Student: The target is a LysM peptidoglycan-binding domain-containing protein from Bryobacterales, possibly just one domain of it.

Target sequence: MPTLDDFKKKYESVLELIPKNNVRLDHLHVANEKLVMTGAAPSEKIRNKVWNQIKAVDPIFADLQCEIAIDSSLPEPIRTYTVVAGDSLWRIAQNHYGNGALYPKIIAANPGKLKDDKSVIHPGDVLAVPED

Starting nanobody: QVQLVESGGGLVQPGGSLRLSCAASGFTISSYSMGWFRQDPGKEREFVAALYVEIDLAAYADSVKGRFTISRDNAKNTLYLQMNNPKPEDTAVYYCARGRPNITGMYPGAFDYWGQGTQVTVSS

In silico complex, binder last:
């Protein structure tokens, strides 16, 4: 009979998403030989991200009873991007927003690291990239 | 009465190390999710790391992964943050926090009790 620890190991990549995406976790326990996981996500997009990871772990997920409500009072997670060689703020904005002219949003989201248009970014820098 | 008291802050050189401590009283640290946040003057508190008791996982902000390690000593009722290879951008006041029951987020509202903070300064 699977233990709670067995399920936590199997679904570890799902559980890692929970705090990162500000998902509220209401129940996590074993019942009727299944993992019972209930909670709420800040948005439909985040709920889908959790479900997509569940399916990536086990597309059948017959051992999981999971319900994720939507609670818009939960804050959206801060999306981040790690700079690679050849990046510019314009290119990062183009790739994430579809519009490179939106790079000032990235500057505004990183006030301790980026100050203005002349700020230099280096490979390995971790930047907050807010959702559009 | 719940209290969290941070210590161990100070000046550290880039590439060095520093360990922060958070002594807890009024509750048993092993029964709660616990975290570290940091704050620059005039800005909101930023998540650094947490231990989530419900899921038995440590989580880290992307900017500190691989460099910082959160841990606790249940016998001493104390939470730790080991800061290896600190960078100038890690300069901040560091706060210890206790997680709200049933909340597992990486944002300040997920935590209900806070210490007064300890300053960490990473020299250039």
């Amino acid at each position: 009979m699977p233990t709670l620890d067995d399920f936590k190991k199997k679904y570890e990549s799902v559980l890692e998403l929970i705090p990162k995406n500000n998902v509220r976790l209401d129940h996590l326990h074993v019942a009727n030989e299944k993992l019972v996981m209930t909670g709420a996500a800040p948005s439909e997009k985040i709920r889908n991200k959790v479900w997509n990871q569940i399916k990536a772990v086990d597309p059948i997920f017959a051992d999981l009873q999971c319900e994720i409500a939507i609670d818009s009072s939960l804050p959206e997670p801060i999306r981040t991007y790690t700079v690679v060689a050849g990046d510019s703020l314009w290119r990062i904005a183009q790739n994430h927003y579809g519009n490179g002219a939106l790079y000032p949003k990235i500057i505004a989201a990183n006030p301790g690291k980026l100050k203005d248009d002349k700020s230099v970014i280096h490979p390995g820098d971790v930047l907050a990239v807010p959702e559009d | 009465q719940v209290q969290l008291v941070e210590s161990g802050g100070g000046l550290v050189q880039p590439g060095g190390s520093l360990r922060l401590s958070c002594a807890a009283s009024g509750f048993t640290i092993s029964s709660y999710s616990m975290g570290w946040f940091r704050q620059d003057p005039g800005k909101e508190r930023e998540f650094v790391a947490a231990l989530y008791v419900e899921i038995d996982l440590a989580a880290y902000a992307d900017s500190v992964k691989g460099r910082f390690t959160i841990s606790r000593d249940n016998a001493k009722n104390t939470l730790y943050l080991q800061m290896n290879n600190p960078k100038p951008e890690d300069t901040a006041v560091y706060y210890c926090a206790r997680g709200r029951p049933n909340i597992t987020g990486m944002y300040p509202g997920a935590f209900d009790y806070w210490g007064q903070g300890t300053q960490v300064t990473v020299s250039s």

Tutor: All structures and effects here come from computation, not from experiment.

Student: Numbering each chain sequentially, what does A59M+M106N do to the nanobody?

Tutor: It is predicted to bind much worse. Ala59 in CDR2 only grazes the target's Pro19, while Met106 in CDR3 rests against Pro19 and Lys20 and hydrogen-bonds to Asn22 through its backbone. The variant has no reliable pose. Crowding at 59 or lost nonpolar contact at 106 could be responsible.

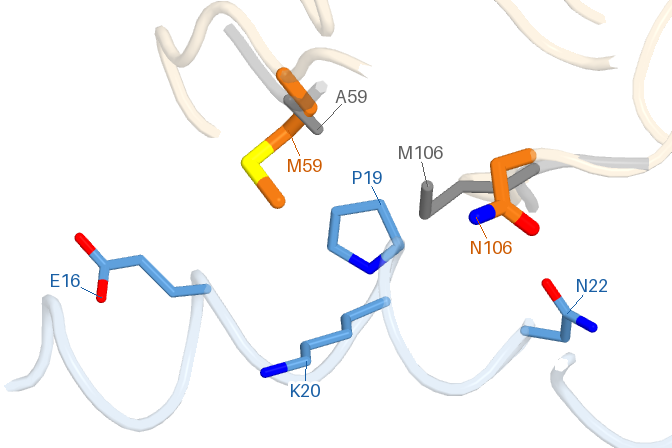
A59M+M106N near target Glu16, Pro19, Lys20 and Asn22, with old side chains gray, new ones orange and target residues blue. Dashes in these pictures mark polar contacts in a single prediction; the description keeps to bonds found in a majority of the models.

Student: What about I55T+G105D?

Tutor: The modelled interaction gets far weaker, and no convincing pose emerges. Ile55 in CDR2 covers the target's helical Leu15 and Pro19, which smaller, polar threonine may do poorly. Aspartate adds bulk and charge where CDR3's Gly105 skims target Pro19 and Asn22. Either could hurt.

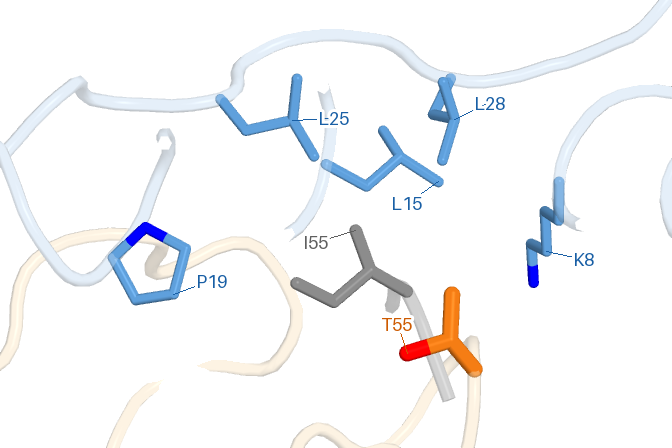
I55T, overlaid on the earlier pose, near target Leu15 and Pro19.

Student: And E54L, in CDR2?

Tutor: This is predicted to strengthen binding, and becomes the running best. Leucine keeps the backbone hydrogen bond to target Lys8 and adds contact with Leu25 and Leu28, a hydrophobic strand surface that probably suits it better than charged glutamate. The binder's Thr104 also reaches Leu25, though its Ile103 leaves Arg24.

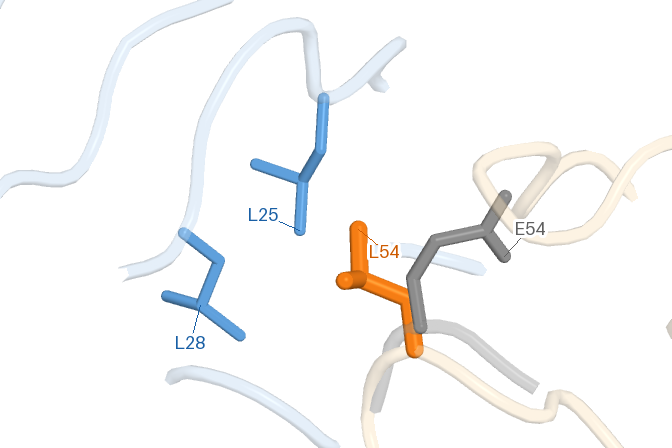
E54L beside target Leu25 and Leu28.

Student: What happens when I29F is added?

Tutor: Predicted binding is essentially unchanged, so it is not kept. Neither side chain at this CDR1 position touches the target consistently. The binder's Thr104 loses contact with target Leu25, at no evident cost.

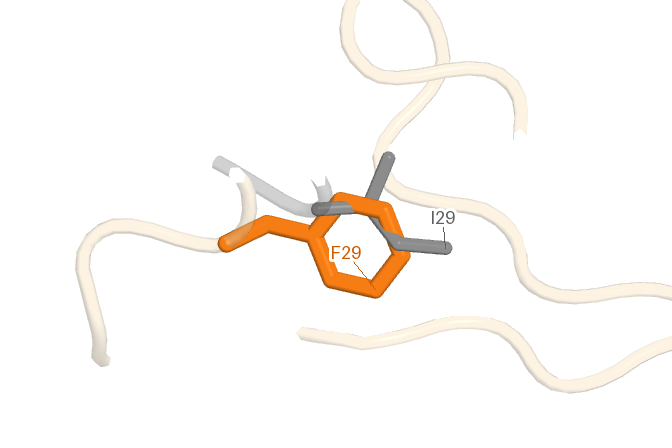
I29F, with no target residue close enough to draw.

Student: How does I55F+T104V fare?

Tutor: The predicted effect is strongly negative, leaving no dependable pose. Phenylalanine may be too large for Ile55's place against target Leu15 and Pro19. In CDR3, Thr104 touches target Ile18 and Leu25 and hydrogen-bonds to Val23's backbone, which valine's side chain cannot do. Their effects cannot be separated.

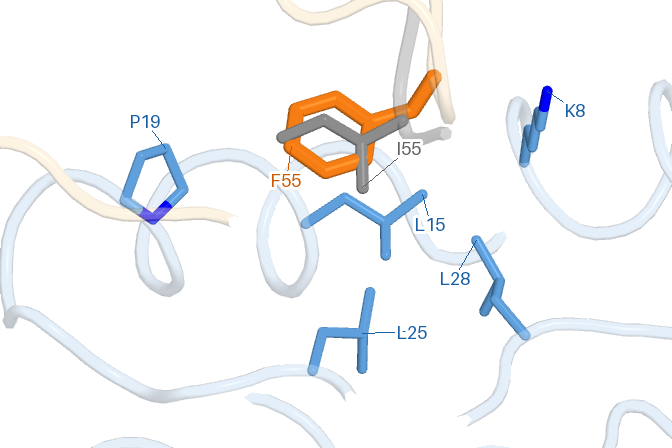
I55F near target Leu15, Pro19, Leu25 and Leu28.

Student: What does Y107W do in CDR3?

Tutor: It is predicted to impair binding. Tyrosine lies against the target's loop residues Asn22 and Pro75. Tryptophan keeps both and adds Leu74, so the contacts don't explain the decline.

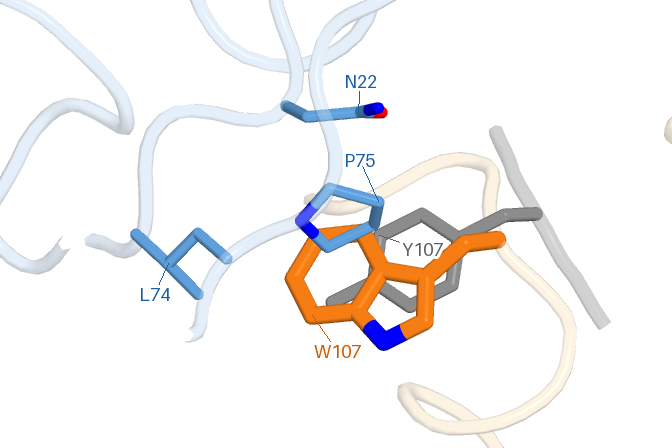
Y107W beside target Asn22, Leu74 and Pro75.

Student: And L54F?

Tutor: The modelled interaction gets weaker. Phenylalanine retains the backbone bond to target Lys8 and the contacts with Leu25 and Leu28, but the binder's Leu57 loses target Glu12. Perhaps the larger ring nudges CDR2 out of place.

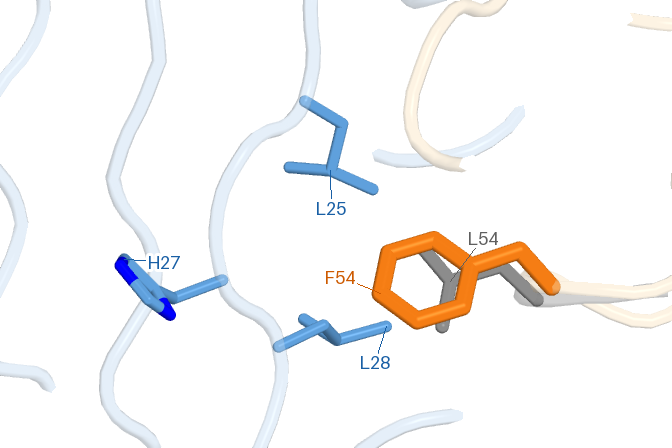
L54F near target Leu25, His27 and Leu28.

Student: What about G105N?

Tutor: It is predicted to weaken binding greatly. Glycine brushes target Pro19 and Asn22; asparagine brushes Asn22, Val23, Arg24 and Leu74 without settling against any. The binder's Met106 loses its backbone bond to Asn22, and Tyr107 loses contact with that residue too. This suggests CDR3 needs glycine's small size or flexibility here.

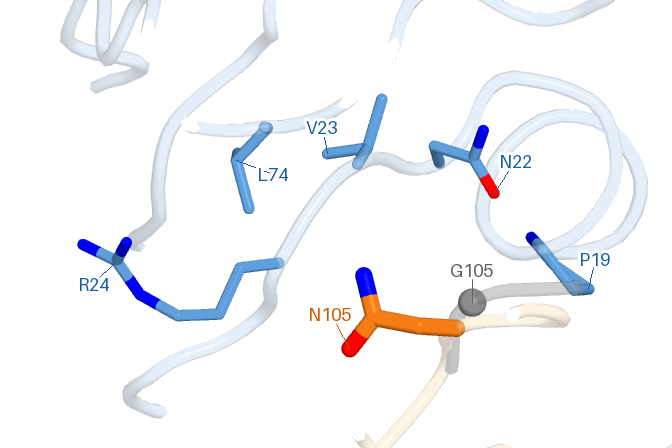
G105N among target Pro19, Asn22, Val23, Arg24 and Leu74.

Student: How does N102P+I103L turn out?

Tutor: It is predicted to bind better, and joins E54L in the running best. Before, Asn102 only grazes target Leu25 and Ile103 has no lasting contact. Now both CDR3 positions lie against target Arg24, although the binder's Thr104 gives up its Val23 bond and Leu25 contact. Arginine's long side chain offers nonpolar surface, and proline may stiffen the loop, but neither substitution can be credited alone.

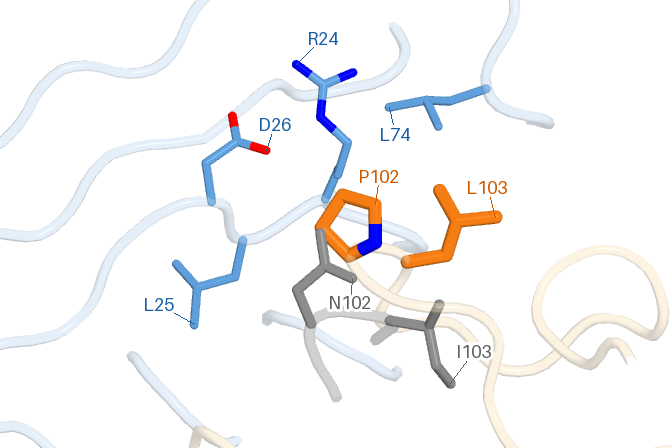
N102P+I103L near target Arg24, Leu25 and Asp26, with the old binder overlaid on the new pose.

Student: What does T104Y do from there?

Tutor: The predicted effect is about neutral, so Thr104 stays. Threonine touches target Ile18 and Pro19, whereas tyrosine touches Ile18 and Leu25. The binder's Asp56 gains a salt bridge to target Lys8, while its Leu54 loses Leu25. These changes may cancel.

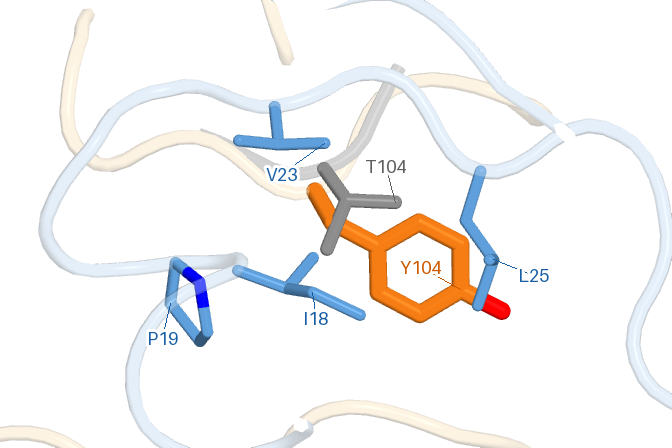
T104Y near target Ile18, Pro19, Val23 and Leu25.

Student: And L54I+Y107T?

Tutor: The pair is predicted to impair binding severely, with no trustworthy pose. Isoleucine branches closer to the backbone, which may alter the fit against target Leu25 and Leu28. Threonine probably cannot span target Asn22 and Pro75 as tyrosine does. Either might account for it.

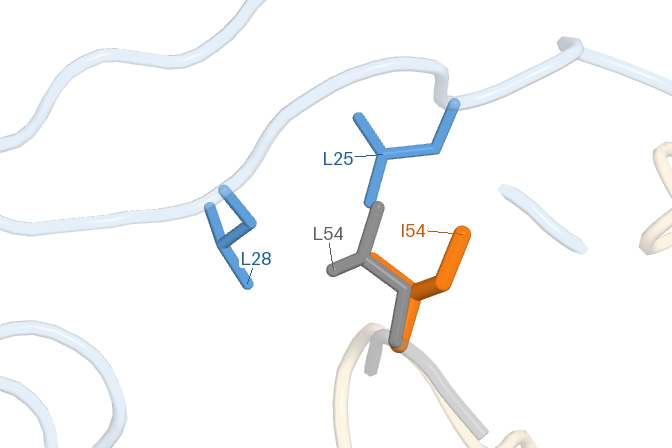
L54I beside target Leu25 and Leu28.

Student: What about Y52W+L54I?

Tutor: This is predicted to bind far worse. In CDR2, Trp52 meets target Pro19 as tyrosine does, and Ile54 keeps leucine's contacts with target Lys8, Leu25 and Leu28. The binder's Thr104 loses target Ile18, which hardly explains so large a drop. Both variants with Ile54 fare poorly, but each has a second substitution.

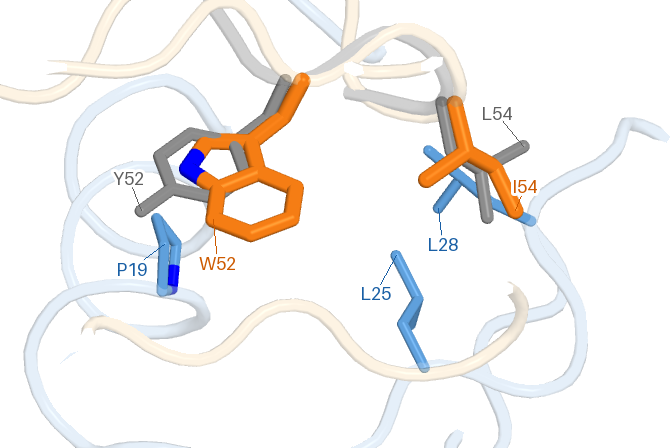
Y52W+L54I near target Pro19, Leu25 and Leu28.

Student: How does P102Y+M106W do?

Tutor: The modelled interaction gets much weaker. Tyr102 merely skims target Arg24, Leu25 and Asp26, where proline sits firmly against Arg24. Trp106 preserves methionine's contacts with target Pro19, Lys20 and Asn22. The binder's Leu57 and Thr104 lose Glu12 and Ile18 respectively, so the added bulk may disturb both loops.

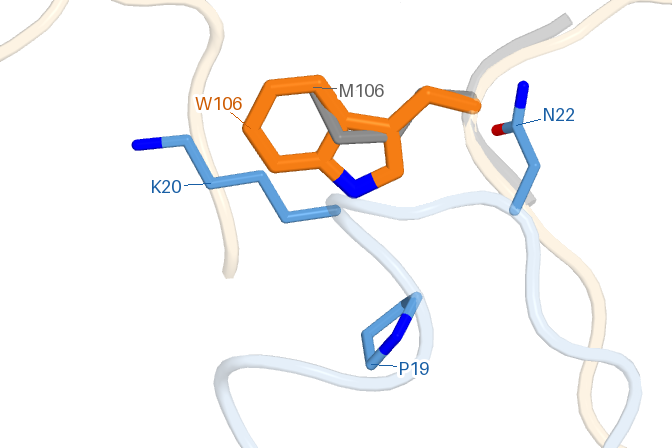
M106W beside target Pro19, Lys20 and Asn22.

Student: And G105W?

Tutor: The predicted effect is heavily negative, and no credible pose remains. Tryptophan probably cannot fit where glycine passes target Pro19 and Asn22, consistent with the asparagine result.

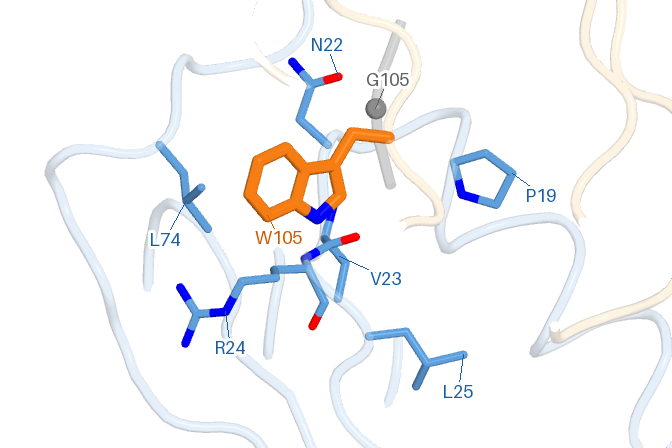
G105W near target Pro19, Asn22, Val23, Arg24, Leu25 and Leu74.

Student: What happens with Y52I+L57S?

Tutor: It is predicted to weaken binding sharply. Tyr52 covers target Pro19, and Leu57 in CDR2 lies along the helix at Glu12, Leu15 and Glu16. Neither smaller replacement keeps steady contact. The binder's Leu54 also loses its Lys8 bond and Ile55 loses Pro19, suggesting that CDR2 loosens. A new backbone hydrogen bond from the binder's Met106 to Pro19 apparently cannot compensate.

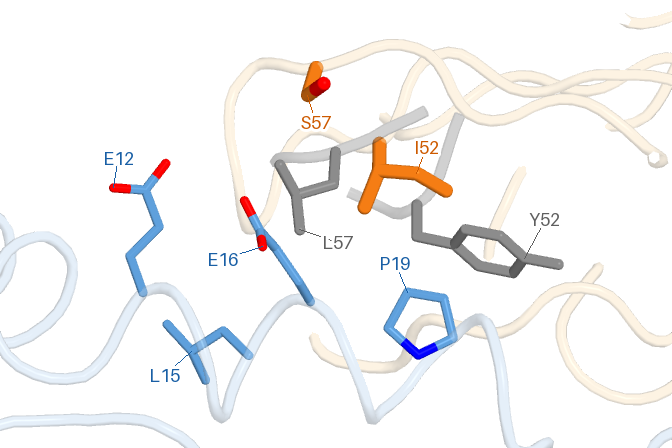
Y52I+L57S near target Glu12, Leu15, Glu16 and Pro19.

Student: And T104M+G105S?

Tutor: The variant is predicted to bind much worse, and its pose is uncertain. Methionine replaces threonine against target Ile18 and Pro19, and serine adds a side chain near Pro19 and Asn22. Since 104 tolerates tyrosine while every variant replacing Gly105 suffers, serine is the likelier cause, though it is not isolated.

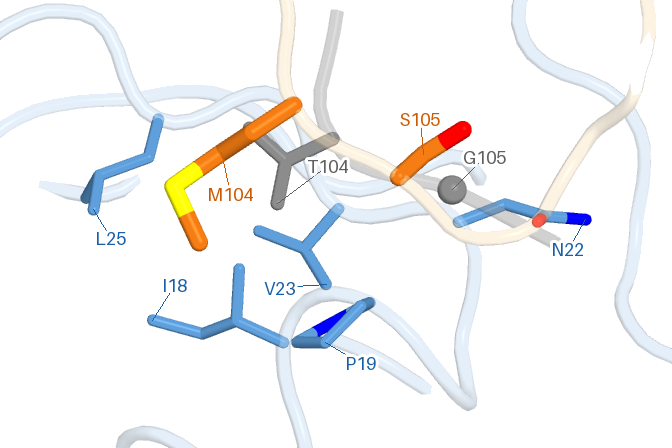
T104M+G105S near target Ile18, Pro19, Asn22, Val23 and Leu25.

Student: Which design is best overall?

Tutor: The one carrying E54L+N102P+I103L, which has a confidently modelled interface and is predicted to bind far better than the start.

Its sequence: QVQLVESGGGLVQPGGSLRLSCAASGFTISSYSMGWFRQDPGKEREFVAALYVLIDLAAYADSVKGRFTISRDNAKNTLYLQMNNPKPEDTAVYYCARGRPPLTGMYPGAFDYWGQGTQVTVSS

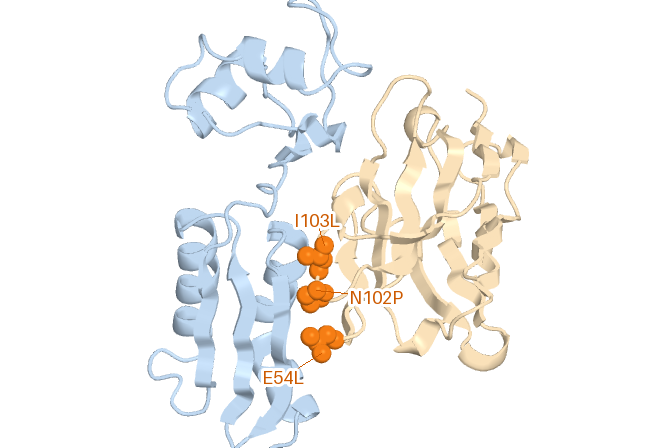
The final complex, with the target pale blue, the binder pale orange and side chains differing from the start as orange spheres.

Student: So what does this target want from a binder?

Tutor: The predictions favor well-fitted, largely nonpolar side chains over its helical surface and neighboring strand. In CDR2, that means Leu54 against target Leu25 and Leu28, with its backbone bonded to Lys8, and Tyr52, Ile55 and Leu57 covering the stretch from Glu12 to Pro19.

In CDR3, they favor Pro102 and Leu103 together against target Arg24, glycine at 105, Met106 over Pro19 and Lys20 with its backbone bonded to Asn22, and Tyr107 against Asn22 and Pro75. Position 104, by target Ile18, accepts threonine or tyrosine.

They argue against replacing Gly105, putting glutamate or phenylalanine at 54, enlarging 107 to tryptophan, or shrinking 52 and 57 together. The preferences at 52, 55, 57 and 106 are less certain, because they rest on paired substitutions.